Q: The target is a DUF2118 domain-containing protein from Actinomycetes: MLTDVFPTTAHEKAVPGVVSQVAAPFVGVVTPLVSEGDRVRAGDPVALIEAMKMEAVITAPVDGTVSRLAIADPQSVEGGDLLIVL
The starting design is a 70-residue minibinder: PDPLAFRLPSGMRVTVYASGDIEKEYEDGEYIEFSDELADRLREAGYALLTDPGAMERIFRLLADWAAQQ

Here is the predicted structure of the unmutated complex.
Amino acid sequence: MLTDVFPTTAHEKAVPGVVSQVAAPFVGVVTPLVSEGDRVRAGDPVALIEAMKMEAVITAPVDGTVSRLAIADPQSVEGGDLLIVL
Amino acid sequence: PDPLAFRLPSGMRVTVYASGDIEKEYEDGEYIEFSDELADRLREAGYALLTDPGAMERIFRLLADWAAQQ
């Protein structure tokens, strides 16, 4: 049975206020730094975003296990796009 | 309790803390002073890091605009 869910595209938006959903903070190119199944702690780097010749580290907002990567590696995103579900 | 770390096009690294502290580091040891206005705006955005999901974008944009003018 094929899954009917497409978990990998930048079109999915994070739900505001849901701390287990890691969202892109702005438009850029995101590279995940973790894989599904990895355990992280709040503050651990989980993705790198690059824009305007700058880069910034996106960190886990809470402790958790990476349950889903919603982006390909690397991938263009817009602000609010879902990146990682803990 | 997460400082935000940025690498600017010059190679300078800037870390903004929720305390309002700002650390600047070049790999070559050179430091550049931010204007009082920029430093104030970065500090204000740093205070918001724990409560405002838009704070990271504000810091990023402030640093990117500053870097483009150098």
């Amino acid at each position: 049975m094929l899954t009917d869910v497409f978990p990998t595209t930048a079109h999915e938006k994070a739900v505001p206020g849901v701390v287990s959903q890691v969202a892109a903070p702005f438009v850029g190119v995101v590279t995940p730094l973790v894989s599904e199944g990895d355990r992280v702690r709040a503050g651990d780097p989980v993705a790198l975003i690059e824009a305007m010749k700058m880069e910034a580290v996106i960190t886990a907002p809470v402790d958790g296990t990476v349950s889903r990567l919603a982006i390909a590696d690397p991938q263009s995103v817009e602000g609010g796009d879902l990146l990682i579900v803990l | 309790p997460d400082p935000l770390a940025f690498r600017l096009p010059s190679g300078m690294r800037v870390t903004v803390y929720a305390s309002g502290d700002i650390e600047k580091e070049y790999e070559d040891g050179e430091y550049i002073e931010f204007s009082d206005e920029l430093a104030d705006r970065l500090r204000e955005a740093g205070y918001a890091l724990l409560t405002d999901p838009g704070a990271m974008e504000r810091i990023f944009r402030l640093l990117a605009d500053w870097a483009a003018q150098q």
How does it sit on the target?

A: The structures and binding effects here are computed rather than measured, so they may be mistaken. The binder's first strand makes backbone hydrogen bonds from A5 to target V57 and from R7 to target E55. Binder F6, L8, P9 and L63 gather around target M54, while binder D2 meets target G43. On the binder's second helix, M56, E57 and A64 touch target P25, F26 and M52 respectively, and F60 lies against target F26, A51, M52, M54 and A56.

Q: What impact do M56V and F60N together have on binding strength?

A: Predicted binding strength decreases, so the starting design stays as the parent sequence, the best so far, on which each trial builds. Binder M56 rests on target P25, and binder F60 covers the hydrophobic patch around target F26 and M54. The variant cannot be placed reliably. Polar asparagine probably suits that patch poorly, though either substitution could be responsible.

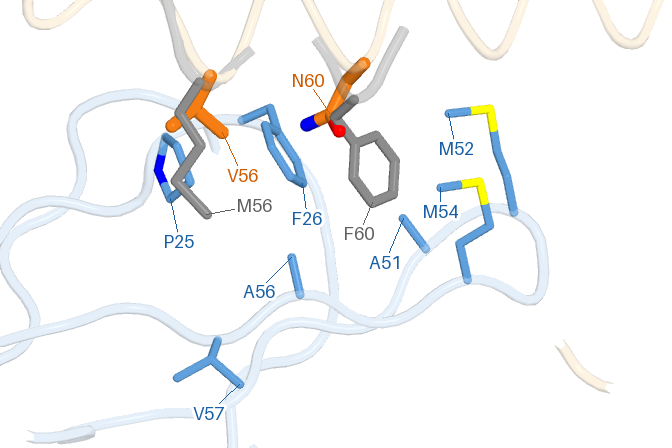
F60N and M56V are overlaid on the parent's pose near target P25, F26 and M54, with old side chains gray, new ones orange and target residues blue. Only one of the repeated predictions is pictured each time, with dashes for its possible hydrogen bonds; only those that persist from model to model count as bonds in the text.

Q: Briefly, what do D2L, P9R, K24V and M56W do to binding?

A: They are predicted to impair it. In the parent, binder D2 meets target G43, P9 meets target K53 and M54, and M56 meets target P25, while K24 has no lasting contact. No dependable binding arrangement emerges afterward. Tryptophan may crowd target P25, but its effect cannot be separated from the others.

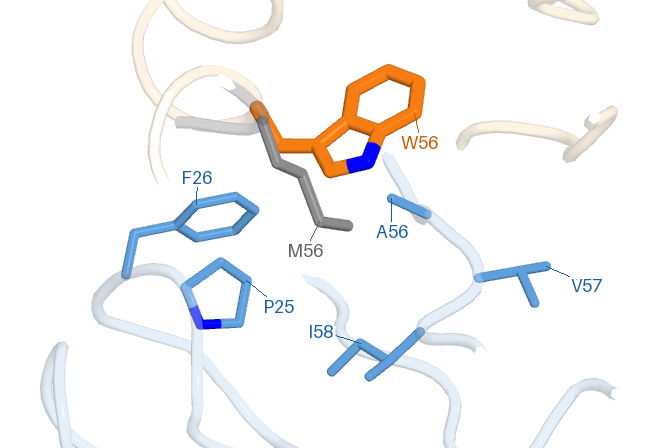
M56W is overlaid on the parent's pose near target P25 and F26.

Q: Does the P9D variant outperform the parent sequence at binding?

A: No, it is predicted to underperform. The binder's loop proline lies against target K53 and M54, and with aspartate the binder's placement becomes uncertain. Proline probably supplies both a stiff loop and a nonpolar surface, which a negative charge cannot replace even beside a lysine.

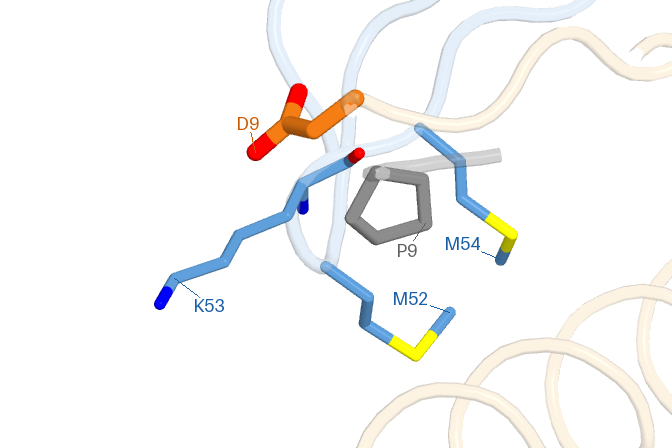
P9D is shown beside target M52, K53 and M54.

Q: Tell me whether R7K with W66Y leaves binding better or worse.

A: Neither; predicted binding looks about equal, and the parent stays. Binder K7 keeps the backbone hydrogen bond to target E55 but loses arginine's packing there, and binder D2 stops packing against target G43. Neither aromatic residue at binder position 66 steadily touches the target. The backbone bond may be what matters at position 7.

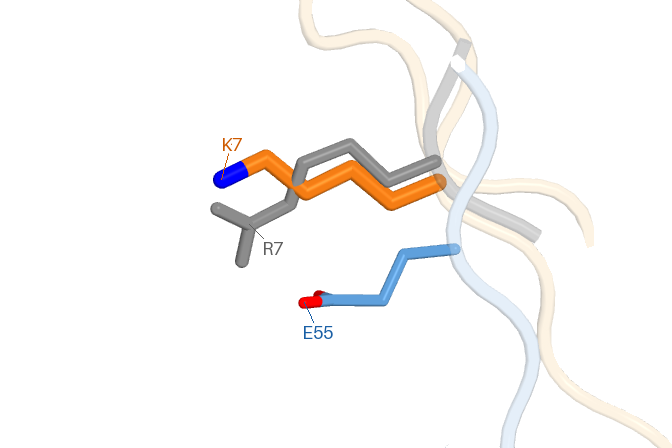
R7K is shown beside target E55.

Q: Give me a call on D2W: keep, cut, or indifferent?

A: Indifferent; computed binding is flat, so D2 remains. The aspartate touches target G43 and hydrogen-bonds to its backbone, whereas tryptophan lies against target G43 and T59 without that bond. The added surface may simply offset the lost bond.

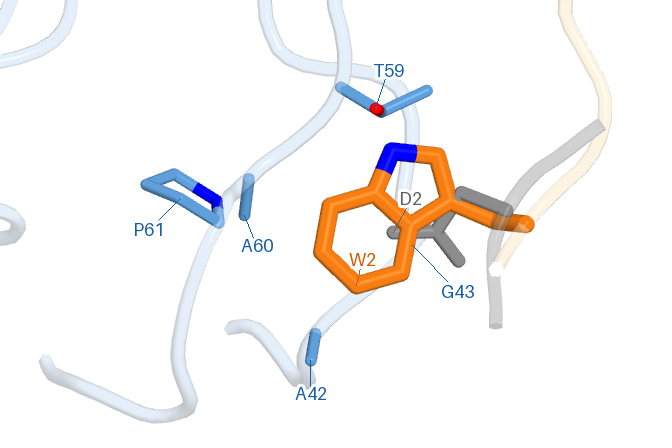
D2W is shown near target G43 and T59.

Q: What impact does L63M have on binding strength?

A: Predicted strength is essentially unaffected, and the substitution is not carried forward. Leucine and methionine both reach target M54 from the binder's second helix, although binder D2 loses its packing against target G43. Similarly sized hydrophobic side chains seem interchangeable here.

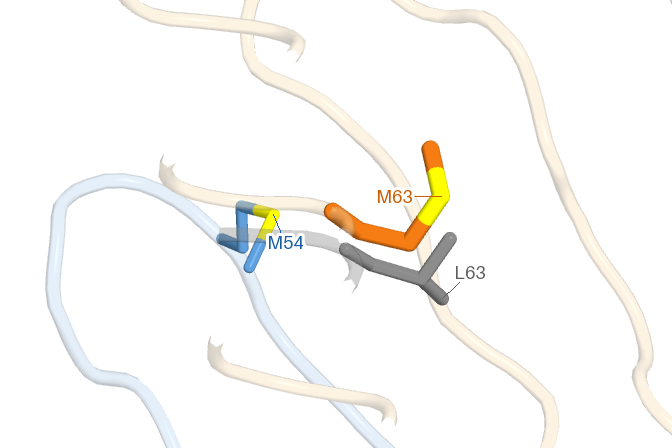
L63M is shown beside target M54.

Q: Briefly, how do R7Q and F60L affect binding?

A: They impair it, by the prediction. Binder R7 pairs with target E55 and binder F60 spans the hydrophobic patch, but the variant has no clear position on the target. Leucine may cover the patch less fully than a broad aromatic ring, though glutamine could contribute too.

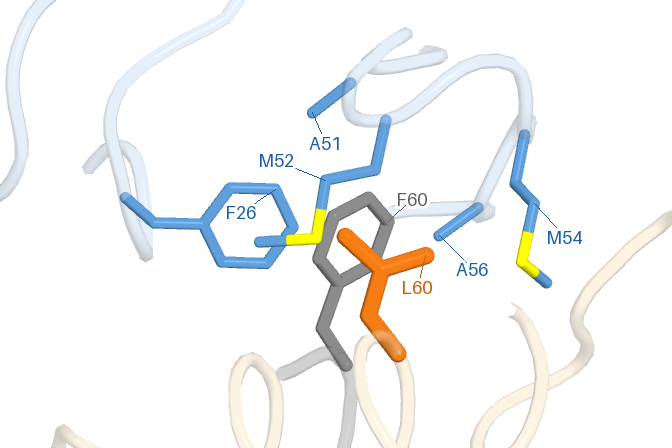
F60L is shown among target F26, A51, M52, M54 and A56.

Q: Does a variant with D2R, F6M, P9Y and M56V outperform the parent sequence?

A: No, it is expected to bind less well. These substitutions alter the binder's contacts with target G43, P25, K53, M54 and A56 all at once, and the resulting complex is too uncertain to read. Losing the loop proline is a plausible cause, given P9D, but nothing isolates it here.

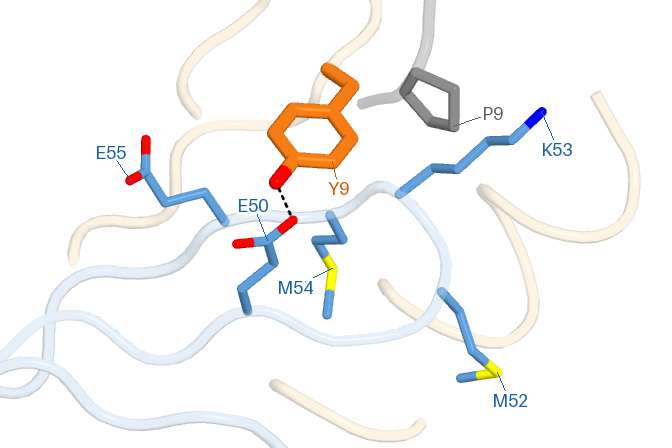
P9Y is shown near target M52, K53, M54 and E55.

Q: Do D2A, F6Q, L8K and L63V leave binding better or worse?

A: Worse, as modelled. Binder D2 meets target G43 in the parent, while binder F6, L8 and L63 surround target M54. The variant's contacts cannot be assigned with confidence. Glutamine and lysine probably make poor neighbors for a methionine, and valine has less reach, but their separate effects are unknown.

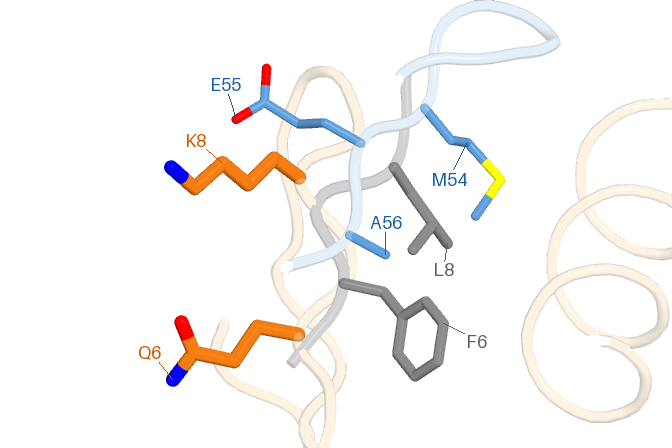
L8K and F6Q are overlaid on the parent's pose beside target M54, E55 and A56.

Q: What is your call on P3H: keep, cut, or indifferent?

A: Keep; predicted binding improves greatly, and this becomes the parent sequence. The proline, in the binder's first strand, has no steady target contact, and histidine only grazes target G43 and T59. Binder D2 and R7 also lose their packing against target G43 and E55 respectively. These contacts do not explain so large a gain. Perhaps removing proline lets the strand settle better.

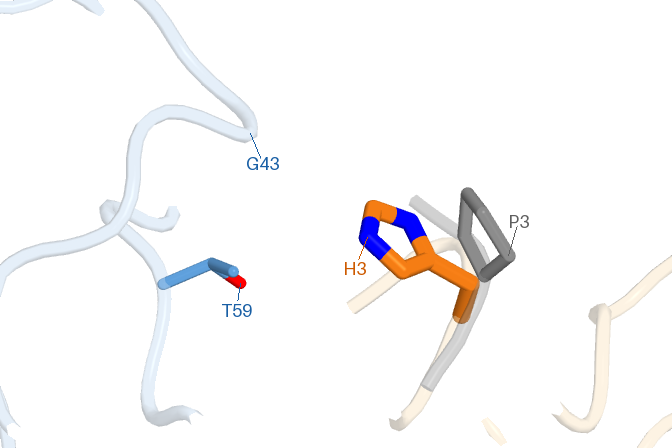
P3H is shown beside target G43 and T59.

Q: What impact does P9R have on binding strength?

A: Predicted strength decreases sharply. The proline's fit against target K53 and M54 gives way to a complex with no settled arrangement. Arginine might repel target K53, but aspartate also scores against the design here, so losing proline's shape is the likelier shared explanation.

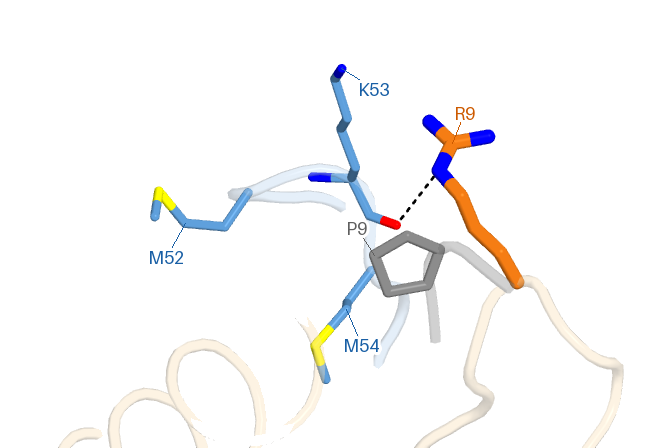
P9R is shown beside target M52, K53 and M54.

Q: Briefly, what do L4M and A5P do to binding?

A: They are predicted to improve it, and both join the parent sequence. Binder L4 only brushes target A56 and V57, whereas methionine reaches target F26. Binder P5 keeps the backbone hydrogen bond with target V57, presumably through its carbonyl, and adds packing against that valine. Binder H3 now rests on target G43, while binder L63 loses contact with target M54. Better nonpolar contact along the strand may explain the gain, though neither substitution can take sole credit.

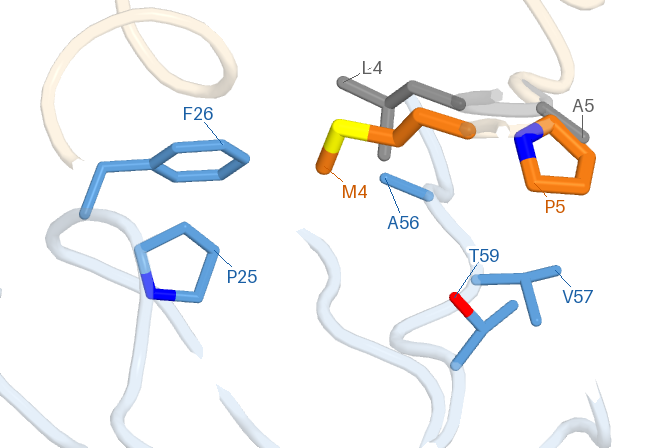
A5P and L4M are shown near target F26, A56 and V57.

Q: Does the variant with M4Y and A64Y outperform the parent sequence?

A: No, it is predicted to underperform by a wide margin. Binder position 4 trades target F26 for target I58, and tyrosine at binder position 64 touches target M54 as well as M52. Binder L8 gains contact with target M54 while binder F6 loses it. The bulky rings may distort the fit despite making new contacts.

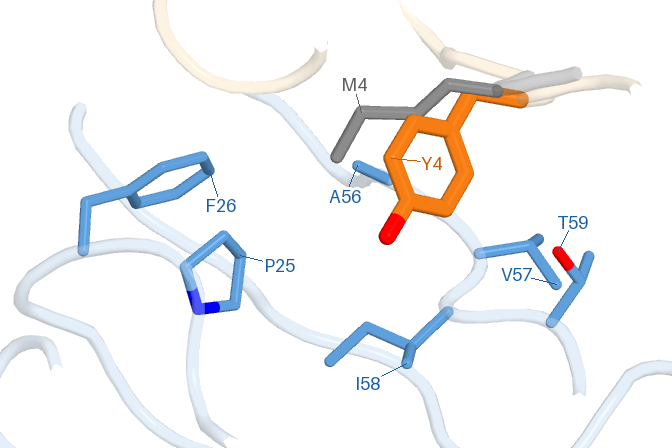
M4Y is shown near target P25, F26 and I58.

Q: Tell me whether A45S, M56E, F60I and R61F leave binding better or worse.

A: Much worse, in the prediction. Binder A45 and R61, on the first and second helices, have no lasting target contact, while M56 and F60 cover target P25 and the hydrophobic patch. The variant finds no reliable placement. A charge near target P25 and the loss of the ring at binder position 60 are both plausible causes.

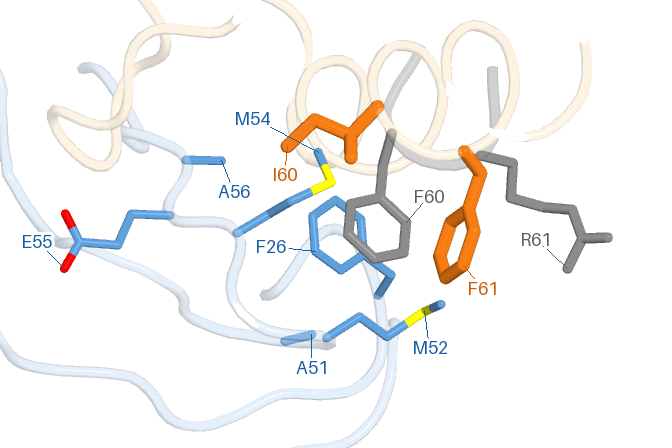
R61F and F60I are overlaid on the parent's pose near target F26, M52 and M54.

Q: Give me a call on Y31E, I32V, L50R and M56A: keep, cut, or indifferent?

A: Keep; computed binding improves, and all four enter the parent sequence. Binder loop positions 31, 32 and 50 make no steady target contact before or after. At binder position 56, methionine's packing against target P25 becomes alanine's light touch on target P25 and F26. Binder M4 shifts from target F26 to P25, perhaps using the freed space. Binder L8 replaces F6 against target M54, and binder A64 loses target M52. The contacts leave the cause unclear, and the loop substitutions may contribute.

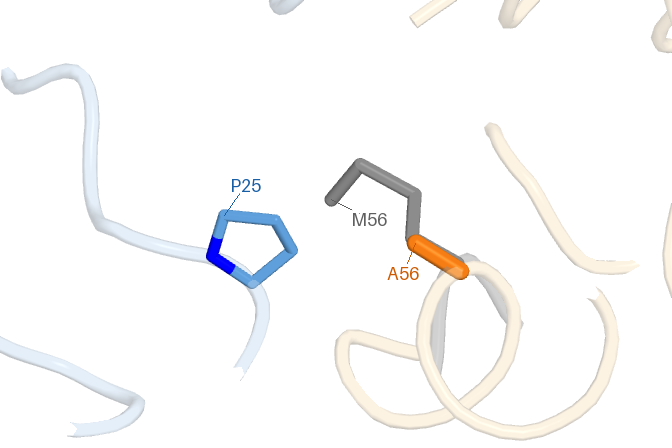
M56A is shown beside target P25.

Q: What impact do P9R, E30G, A56W and F60M have on binding strength?

A: Predicted strength falls steeply, so the parent stays. Binder E30, in a loop, has no regular target contact, but the other substitutions remove the proline beside target K53 and M54, add bulk near target P25 and take the ring off the hydrophobic patch. The variant's position is unresolved. P9R is already harmful alone in an earlier prediction and may account for much of this.

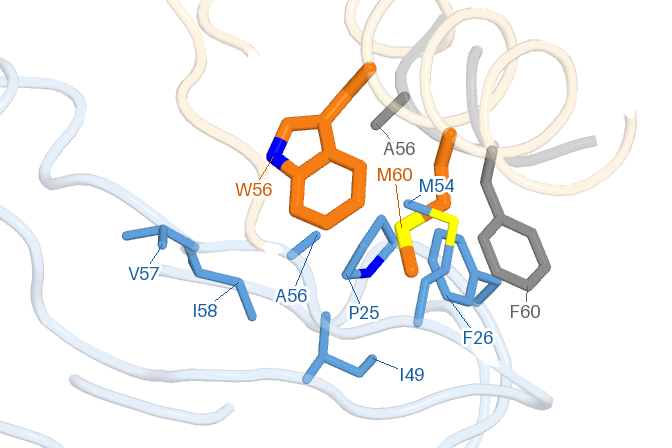
Binder substitutions F60M and A56W are shown near target P25, F26 and M54.

Q: Which design comes out best overall?

A: The one carrying P3H, L4M, A5P, Y31E, I32V, L50R and M56A: PDHMPFRLPSGMRVTVYASGDIEKEYEDGEEVEFSDELADRLREAGYALRTDPGAAERIFRLLADWAAQQ
It is predicted to bind far better than the starting design, and its interface is modelled with confidence.

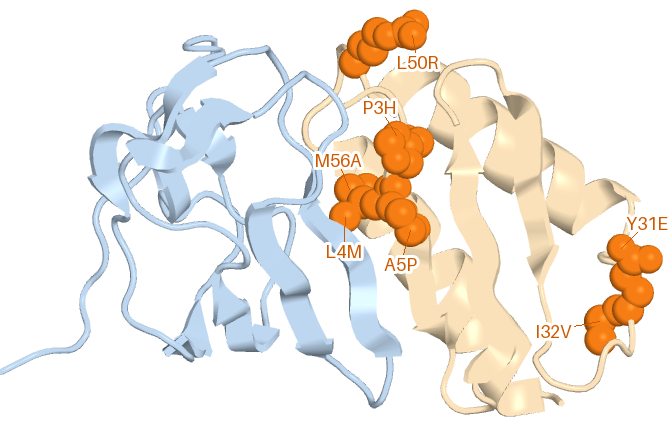
The whole final complex is shown with the target pale blue, the binder pale orange and side chains that differ from the start as orange spheres.

Q: What does this target want from a binder?

A: The predictions favor a strand whose backbone pairs with target V57 and E55, here through binder P5 and R7, with lysine also tolerated at position 7. Histidine at binder position 3 is the clearest single gain, and in the final design it rests on target G43 and T59, with a backbone hydrogen bond to T59. Nonpolar side chains line the strand, with binder M4, P5, F6 and L8 against target P25, V57, A56 and M54 respectively.

They also favor proline at binder position 9, against target K53 and M54, and phenylalanine at 60, across target F26, A51, M52 and M54, with binder E57 alongside target F26. They argue against either charge at binder position 9. More tentatively, since these substitutions come only in combinations, they argue against replacing binder F60, polar residues at 6 and 8, tyrosines at 4 and 64, and tryptophan or glutamate at 56.